A minibinder against an archaeal 4Fe-4S dicluster protein

The surface covered by the binder was a largely hydrophobic patch of helices and loops on an archaeal 4Fe-4S dicluster domain-containing protein, with several aromatic side chains and a few charged ones. All structures and binding effects described here came from computation, and none was measured.

Target sequence: MDSEGRRGIMLKKFVGVDPDKCTGCRICELVCSFEKEGVYNPRKSRIRVVRLGTVVNVAITCRLCDEPACVRACPREALTQDENGVIRVDNDKCDGCGWCVEACEFGAIMIHPELGKAYVCDLCDGDPQCIKWCPEEALELTTEEIVAQKARISTTRKLFEEFV

Starting binder, 71 residues: PPNMYELARKVERLLIEEYGEDYYDEVLRDEEPDPELYEKTARLIMRRFGVSKEEARYAMVYVAHLYYQQQ

Folding the sequences together gives this model.
Amino acid sequence: MDSEGRRGIMLKKFVGVDPDKCTGCRICELVCSFEKEGVYNPRKSRIRVVRLGTVVNVAITCRLCDEPACVRACPREALTQDENGVIRVDNDKCDGCGWCVEACEFGAIMIHPELGKAYVCDLCDGDPQCIKWCPEEALELTTEEIVAQKARISTTRKLFEEFV
Amino acid sequence: PPNMYELARKVERLLIEEYGEDYYDEVLRDEEPDPELYEKTARLIMRRFGVSKEEARYAMVYVAHLYYQQQ
Repeated sequence: MDSEGRRGIMLKKFVGVDPDKCTGCRICELVCSFEKEGVYNPRKSRIRVVRLGTVVNVAITCRLCDEPACVRACPREALTQDENGVIRVDNDKCDGCGWCVEACEFGAIMIHPELGKAYVCDLCDGDPQCIKWCPEEALELTTEEIVAQKARISTTRKLFEEFV
Repeated sequence: PPNMYELARKVERLLIEEYGEDYYDEVLRDEEPDPELYEKTARLIMRRFGVSKEEARYAMVYVAHLYYQQQ
């Protein structure tokens, strides 16, 4: 890893959720659509809240993968990964085919409902507003290891509360 | 920032007072809001409640959330 890799490591965190704090209110979706497009329409959000069963709320954003499947899957070469790990979409090249959506194992990239082009979280260029305005402070810049640990602890605690 | 629900409830009432029950269609719109009316409204919120412009703008995001809960 060269000297610039240290910069990439500092910026390879992604927006993750603490399931013990998240209520699933979806305010982050409105924050995102407002920040990115000036509208209050969750269908235009780049973060998605998903409820998994009765115990888990998951906020899905781009994971800034080291080897992004969405970039490799694009037949138009419309997707690139910049020096900070953010996936950038060239709207002139993108035809909205959706191969990137199918390739992303997280469901983090979507086709815009009006433009018909791929769109994806860009971390608000280092100032993620969804984190800032979450009423439960449930979102943070994090890593996959931290997210997995918090999910295991949350699930274990809820199971023990059921038996206590 | 702190939980914005209390500010948003106050802003919701202010918007109803200023624009009537159709305040969402007048100010917040999920498509193409009127930028001059939006900016005027943000300044009114700042003056009425002594909050920053950023807090006023995001209080309106919370008002939109309250609106969506009624859909």

The binder's fourth helix lay across this patch, running from the target's K132 and W133, past V31, F34 and I27, to L30 and Y40. The other helices added contacts around it. Each design was made from, and compared with, the best one so far, called the reference. The starting binder was the first reference.

Design 1. The mutation was Y58->H, in helix 4, where the tyrosine lay against the target's V31, F34 and W133 and hydrogen-bonded to its E35. The variant was predicted to bind more weakly than the reference. Histidine still touched V31 and W133, and formed a hydrogen bond to the latter, but lost F34 and E35. The binder's V61 also came away from F34. The smaller ring probably could not span the site, and small gains elsewhere did not compensate.

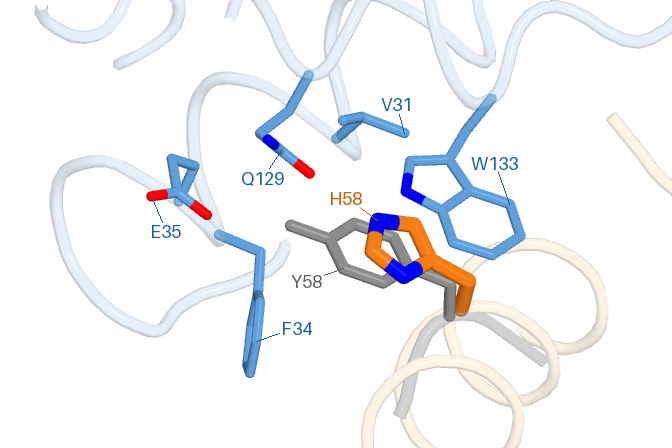
Y58->H, with the old side chain in gray, the new one in orange and the target's V31, F34, E35, Q129 and W133 in blue. Here and below, any dashes link polar atoms that lie close in one sampled model; the text follows the consensus of the predictions, so the two can differ.

Design 2. E31->R reversed the charge of a binder loop residue that sat near the target's like-charged E114. Once it was introduced, the modelled interaction remained about as strong, and the reference stayed. Arginine only grazed the target's V39. Removing the apparent repulsion probably mattered little at such a peripheral position.

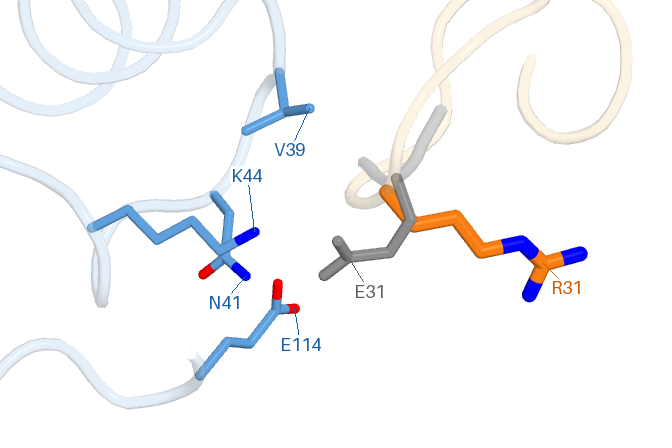
E31->R beside the target's V39, N41, K44 and E114.

Design 3. E54->R replaced a helix 4 glutamate that formed a salt bridge with the target's K132 and rested on its W133. Predicted binding went down. Arginine kept the W133 contact and hydrogen-bonded to the target's Q129, while the binder's R29 and D30 gained backbone hydrogen bonds at the far end of the patch. Placing a positive charge beside K132 likely cost more than these bonds returned.

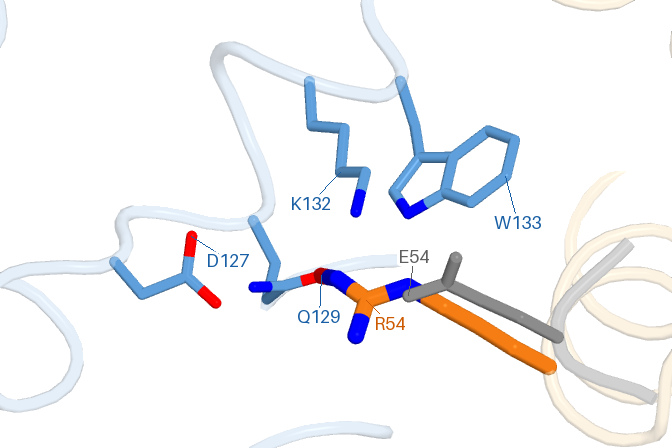
E54->R with the target's D127, Q129, K132 and W133.

Design 4. P1->W and Y58->V were made together. The binder's N-terminal proline had no steady target contact, whereas its Y58 reached the target's V31, F34, E35 and W133. As a result of the pair, computed affinity decreased. Tryptophan settled against W133 and hydrogen-bonded to the backbone of the target's K132, but valine retained only W133. Shrinking position 58 was the likelier cause, given design 1, although the mutations were not separated.

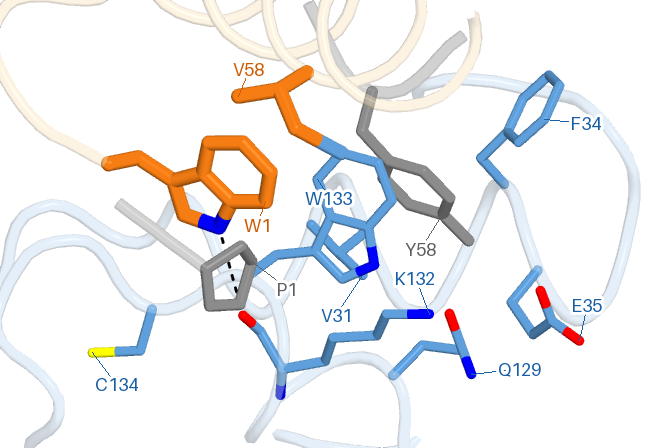
Y58->V and P1->W with the target's V31, F34, E35, K132 and W133.

Design 5. A64->M lengthened a small helix 4 side chain that touched the target's Y40. Computed against the reference, the outcome was strongly negative for binding. Methionine still met Y40, but the binder's L28 lost its contact with that ring and its Y68 lost a hydrogen bond to the Y40 backbone. The long side chain probably crowded the site and displaced its neighbors.

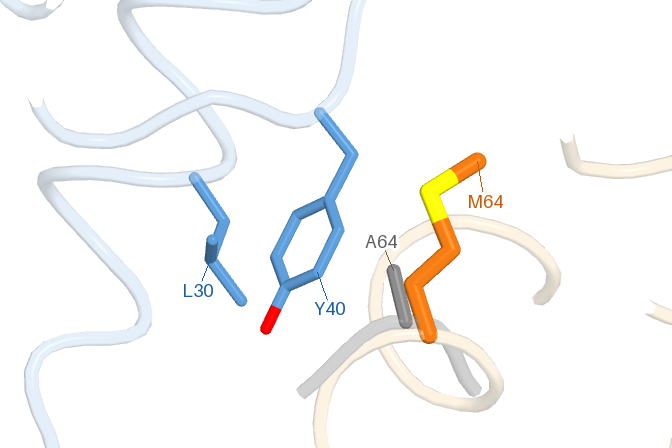
A64->M next to the target's L30 and Y40.

Design 6. E54->A and Y68->R changed opposite ends of helix 4. The glutamate had engaged the target's K132 and W133, while the tyrosine had leaned on its L30 and P42 and hydrogen-bonded to the Y40 backbone. This variant was expected to bind far more weakly than the reference. The complex could not be modelled with confidence, so there were no reliable new contacts to explain the loss or assign it to either mutation.

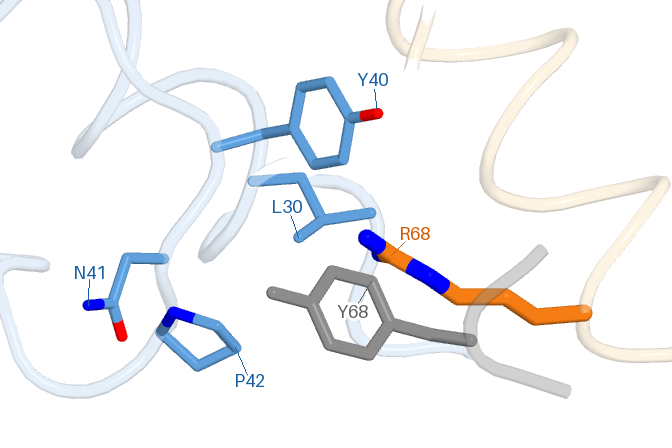
Y68->R with the target's L30, Y40, N41 and P42.

Design 7. H65->F exchanged a helix 4 histidine that lay against the target's C25 and I27. With phenylalanine in place, the predicted interaction was essentially unaltered, and the reference was retained. The new ring touched the same residues, suggesting that this spot used the flat shape of histidine more than its polar nitrogens.

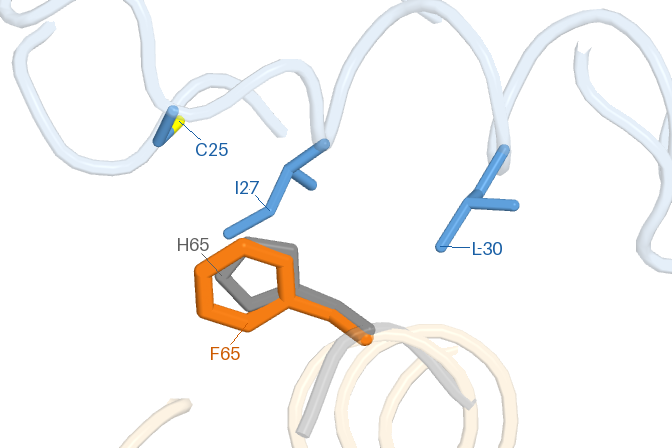
H65->F against the target's C25, I27 and L30.

Design 8. Y62->N removed a helix 4 tyrosine that contacted the target's I27 and P135 and hydrogen-bonded to its W133 backbone. Binding went down in the prediction. Asparagine scarcely reached I27, and the binder's first helix also let go: M4 lost the target's W133, and Y5 lost I27 and P135. New contacts around the target's G38 and Y40 did not offset this. The tyrosine seemed both to cover a hydrophobic spot and to help seat helix 1.

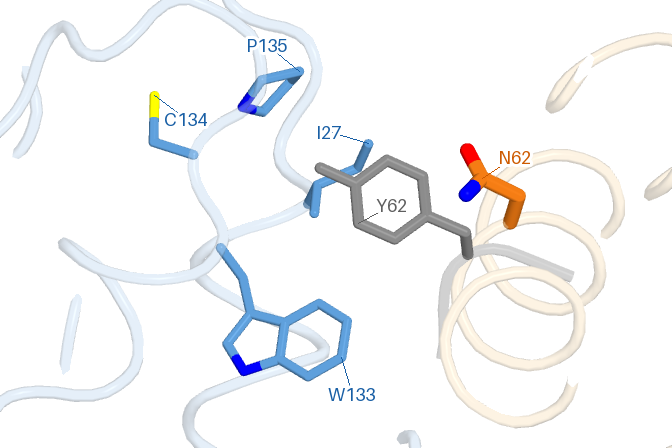
Y62->N with the target's I27, W133, C134 and P135.

Design 9. Y58->I put a branched aliphatic residue in place of the tyrosine that bridged the target's V31, F34, E35 and W133. Predicted affinity decreased as a result. Like valine, isoleucine touched only W133. Hydrophobicity alone appeared insufficient, since every replacement here had lost both the F34 contact and the hydrogen bond to E35.

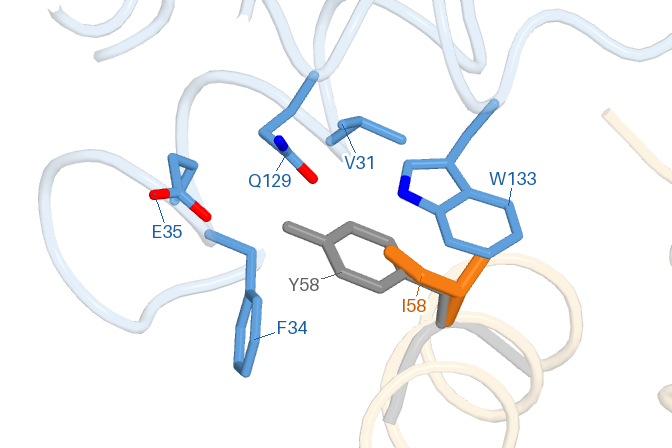
Y58->I among the target's V31, F34, E35, Q129 and W133.

Design 10. E54->D and A64->G shortened two helix 4 residues, the first touching the target's K132 and W133 and the second its Y40. Against the reference, the computed outcome was flat for binding, and neither was adopted. Aspartate preserved the salt bridge and the W133 contact, while glycine left Y40 and only brushed the target's L30. The binder's R29 and D30 gained backbone hydrogen bonds to the target's Y40 and N41, so gains and losses may have cancelled.

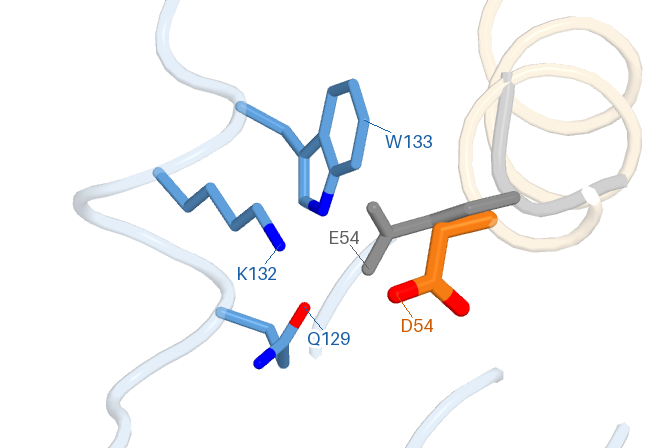
E54->D near the target's Q129, K132 and W133.

Design 11. A64->V added two methyl groups to the alanine that faced the target's Y40. The variant was predicted to bind more strongly and became the reference. Valine kept Y40 and also reached the target's L30, with no contacts lost elsewhere. A compact, branched side chain apparently filled the available space without the crowding suspected for methionine.

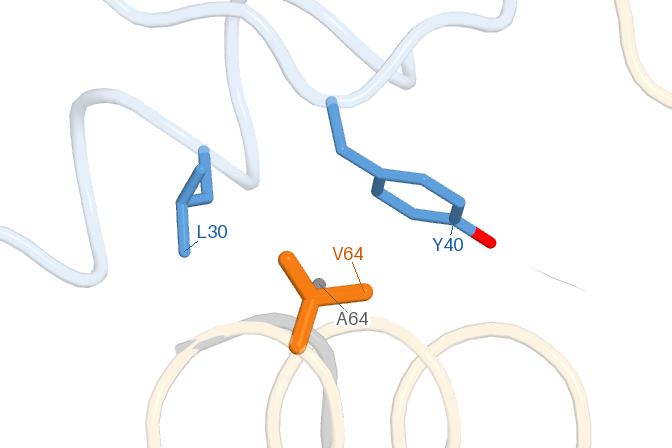
A64->V beside the target's L30 and Y40.

Design 12. E54->D and Y68->R were combined on the V64 background. There the glutamate engaged the target's K132 and W133, and the tyrosine hydrogen-bonded to its Y40 backbone. Once both were introduced, the modelled interaction strengthened, and this became the reference. Arginine kept the backbone bond and also lay against Y40, a plausible fit for a long, flat-ended side chain. Aspartate stayed on W133 without the salt bridge, and the binder's V64 lost the target's L30. Neither mutation could be credited alone, but R68 was evidently acceptable in this setting despite design 6.

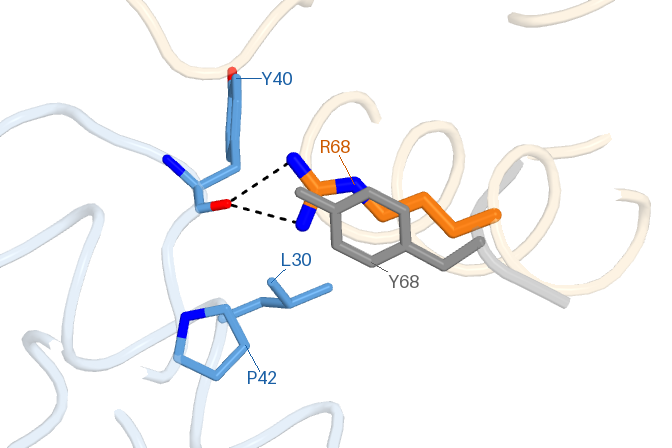
Y68->R with the target's L30, Y40 and P42.

Design 13. M60->H altered a helix 4 methionine that made only glancing contact with the target's Y40. Expected binding went down. Histidine was just as marginal to the interface, and the contacts did not explain the loss.

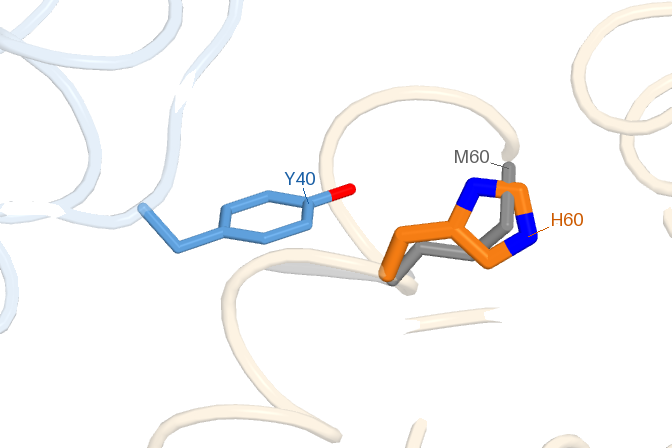
M60->H near the target's Y40.

Design 14. E55->Q and V64->F changed helix 4 residues that rested on the target's W133 and Y40, respectively. With the two together, computed affinity decreased. Glutamine kept W133, and phenylalanine touched both L30 and Y40 of the target. However, the binder's R68 lost its hold on Y40, and its V61 lost the target's V31. This resembled the disruption seen with methionine and suggested excess bulk at position 64, though a contribution from Q55 could not be excluded.

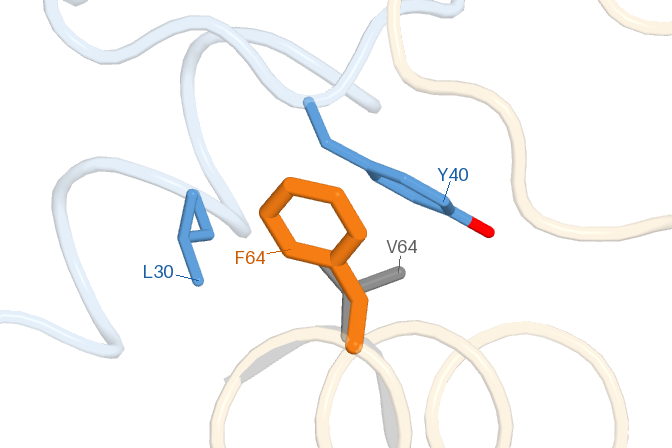
V64->F beside the target's L30 and Y40.

Design 15. H65->D placed an acid where the binder's histidine covered the target's C25 and I27. Computed against the reference, the outcome was negative for binding. Aspartate touched only I27, and the binder's Y5 lost its own contact with that residue. A short, charged group probably suited this nonpolar spot less well than either ring had.

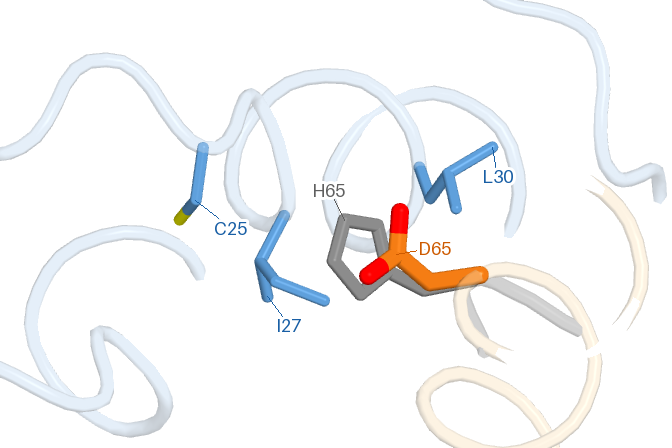
H65->D with the target's C25, I27 and L30.

Design 16. P1->M replaced the binder's first residue, which in the current reference touched the target's W133. The variant was expected to bind on par with the reference and was not carried forward. Methionine made the same contact, so a longer chain at this terminus seemed to add little.

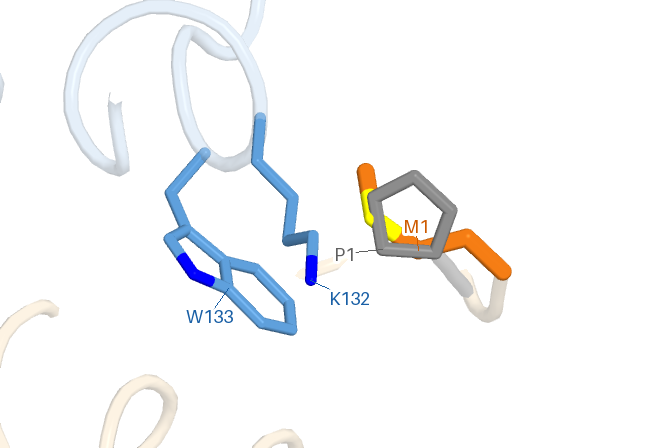
P1->M near the target's K132 and W133.

Design 17. Y38->R changed a helix 3 tyrosine that leaned on the target's F34. With arginine introduced, the predicted interaction strengthened, making this the new reference. The arginine gave up F34, hydrogen-bonded to the backbone of the target's G38 and lay against its Y40. The binder's D30 also gained contact with the target's V39 and a hydrogen bond to the Y40 backbone. Arginine's reach and hydrogen-bond donors likely suited the exposed backbone of this target loop.

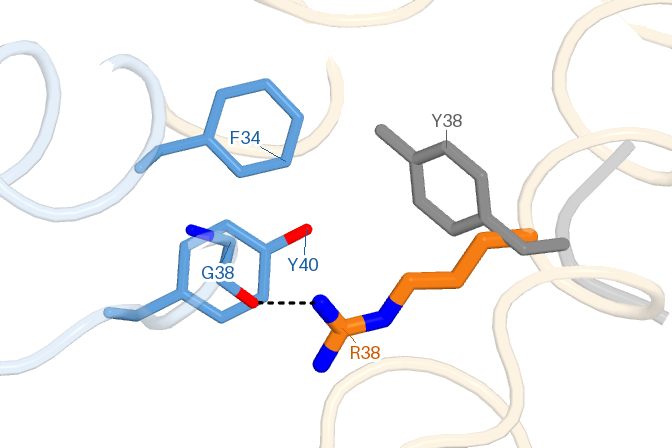
Y38->R with the target's F34, G38 and Y40.

Design 18. D54->E and Y62->E were made together in helix 4. The aspartate had touched the target's W133, and the tyrosine had covered its I27 and P135 while hydrogen-bonding to the W133 backbone. Predicted binding went down sharply. E54 restored the salt bridge to the target's K132, but E62 hardly met I27. The binder's Y5 lost I27 and P135, and its E55 lost W133. The echo of design 8 pointed to position 62, although this pair did not isolate it.

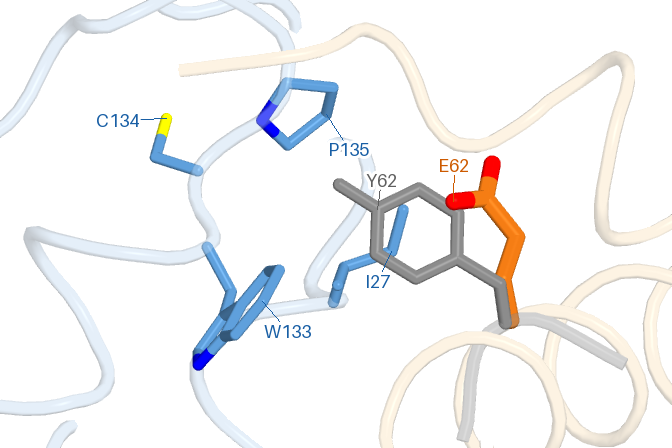
Y62->E with the target's I27, W133, C134 and P135.

The best binder overall was design 17, carrying Y38->R, E54->D, A64->V and Y68->R. It was predicted to bind far better than the starting binder, and its interface was modelled with confidence.

Final binder: PPNMYELARKVERLLIEEYGEDYYDEVLRDEEPDPELREKTARLIMRRFGVSKDEARYAMVYVVHLYRQQQ

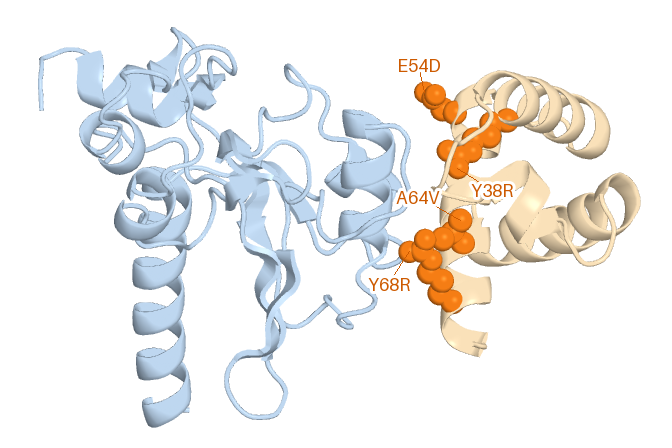
The whole final complex, with the target in pale blue, the binder in pale orange and the side chains that differ from the start as orange spheres.

For this target, the predictions favored a helix anchored by two tyrosines. The binder's Y58 spanned the target's V31, F34, E35 and W133, while its Y62 covered I27 and P135 and appeared to support M4 and Y5 of helix 1. Binder V61, never varied, sat centrally on the target's L30, V31, F34 and Y40. Position 65 did equally well with histidine or phenylalanine over the target's C25 and I27. Around the target's Y40, the models preferred a compact valine at binder position 64 and an arginine at 38 that could reach the loop backbone. Arginine at 68 also fitted there, in a design that shortened position 54 to aspartate.

The predictions argued against smaller replacements for either anchor tyrosine, long or bulky residues at 64, aspartate at 65 and histidine at 60. They favored an acid over arginine at binder position 54, beside the target's K132, although the salt bridge itself appeared dispensable. Single mutations at binder positions 1 and 31 made little computed difference.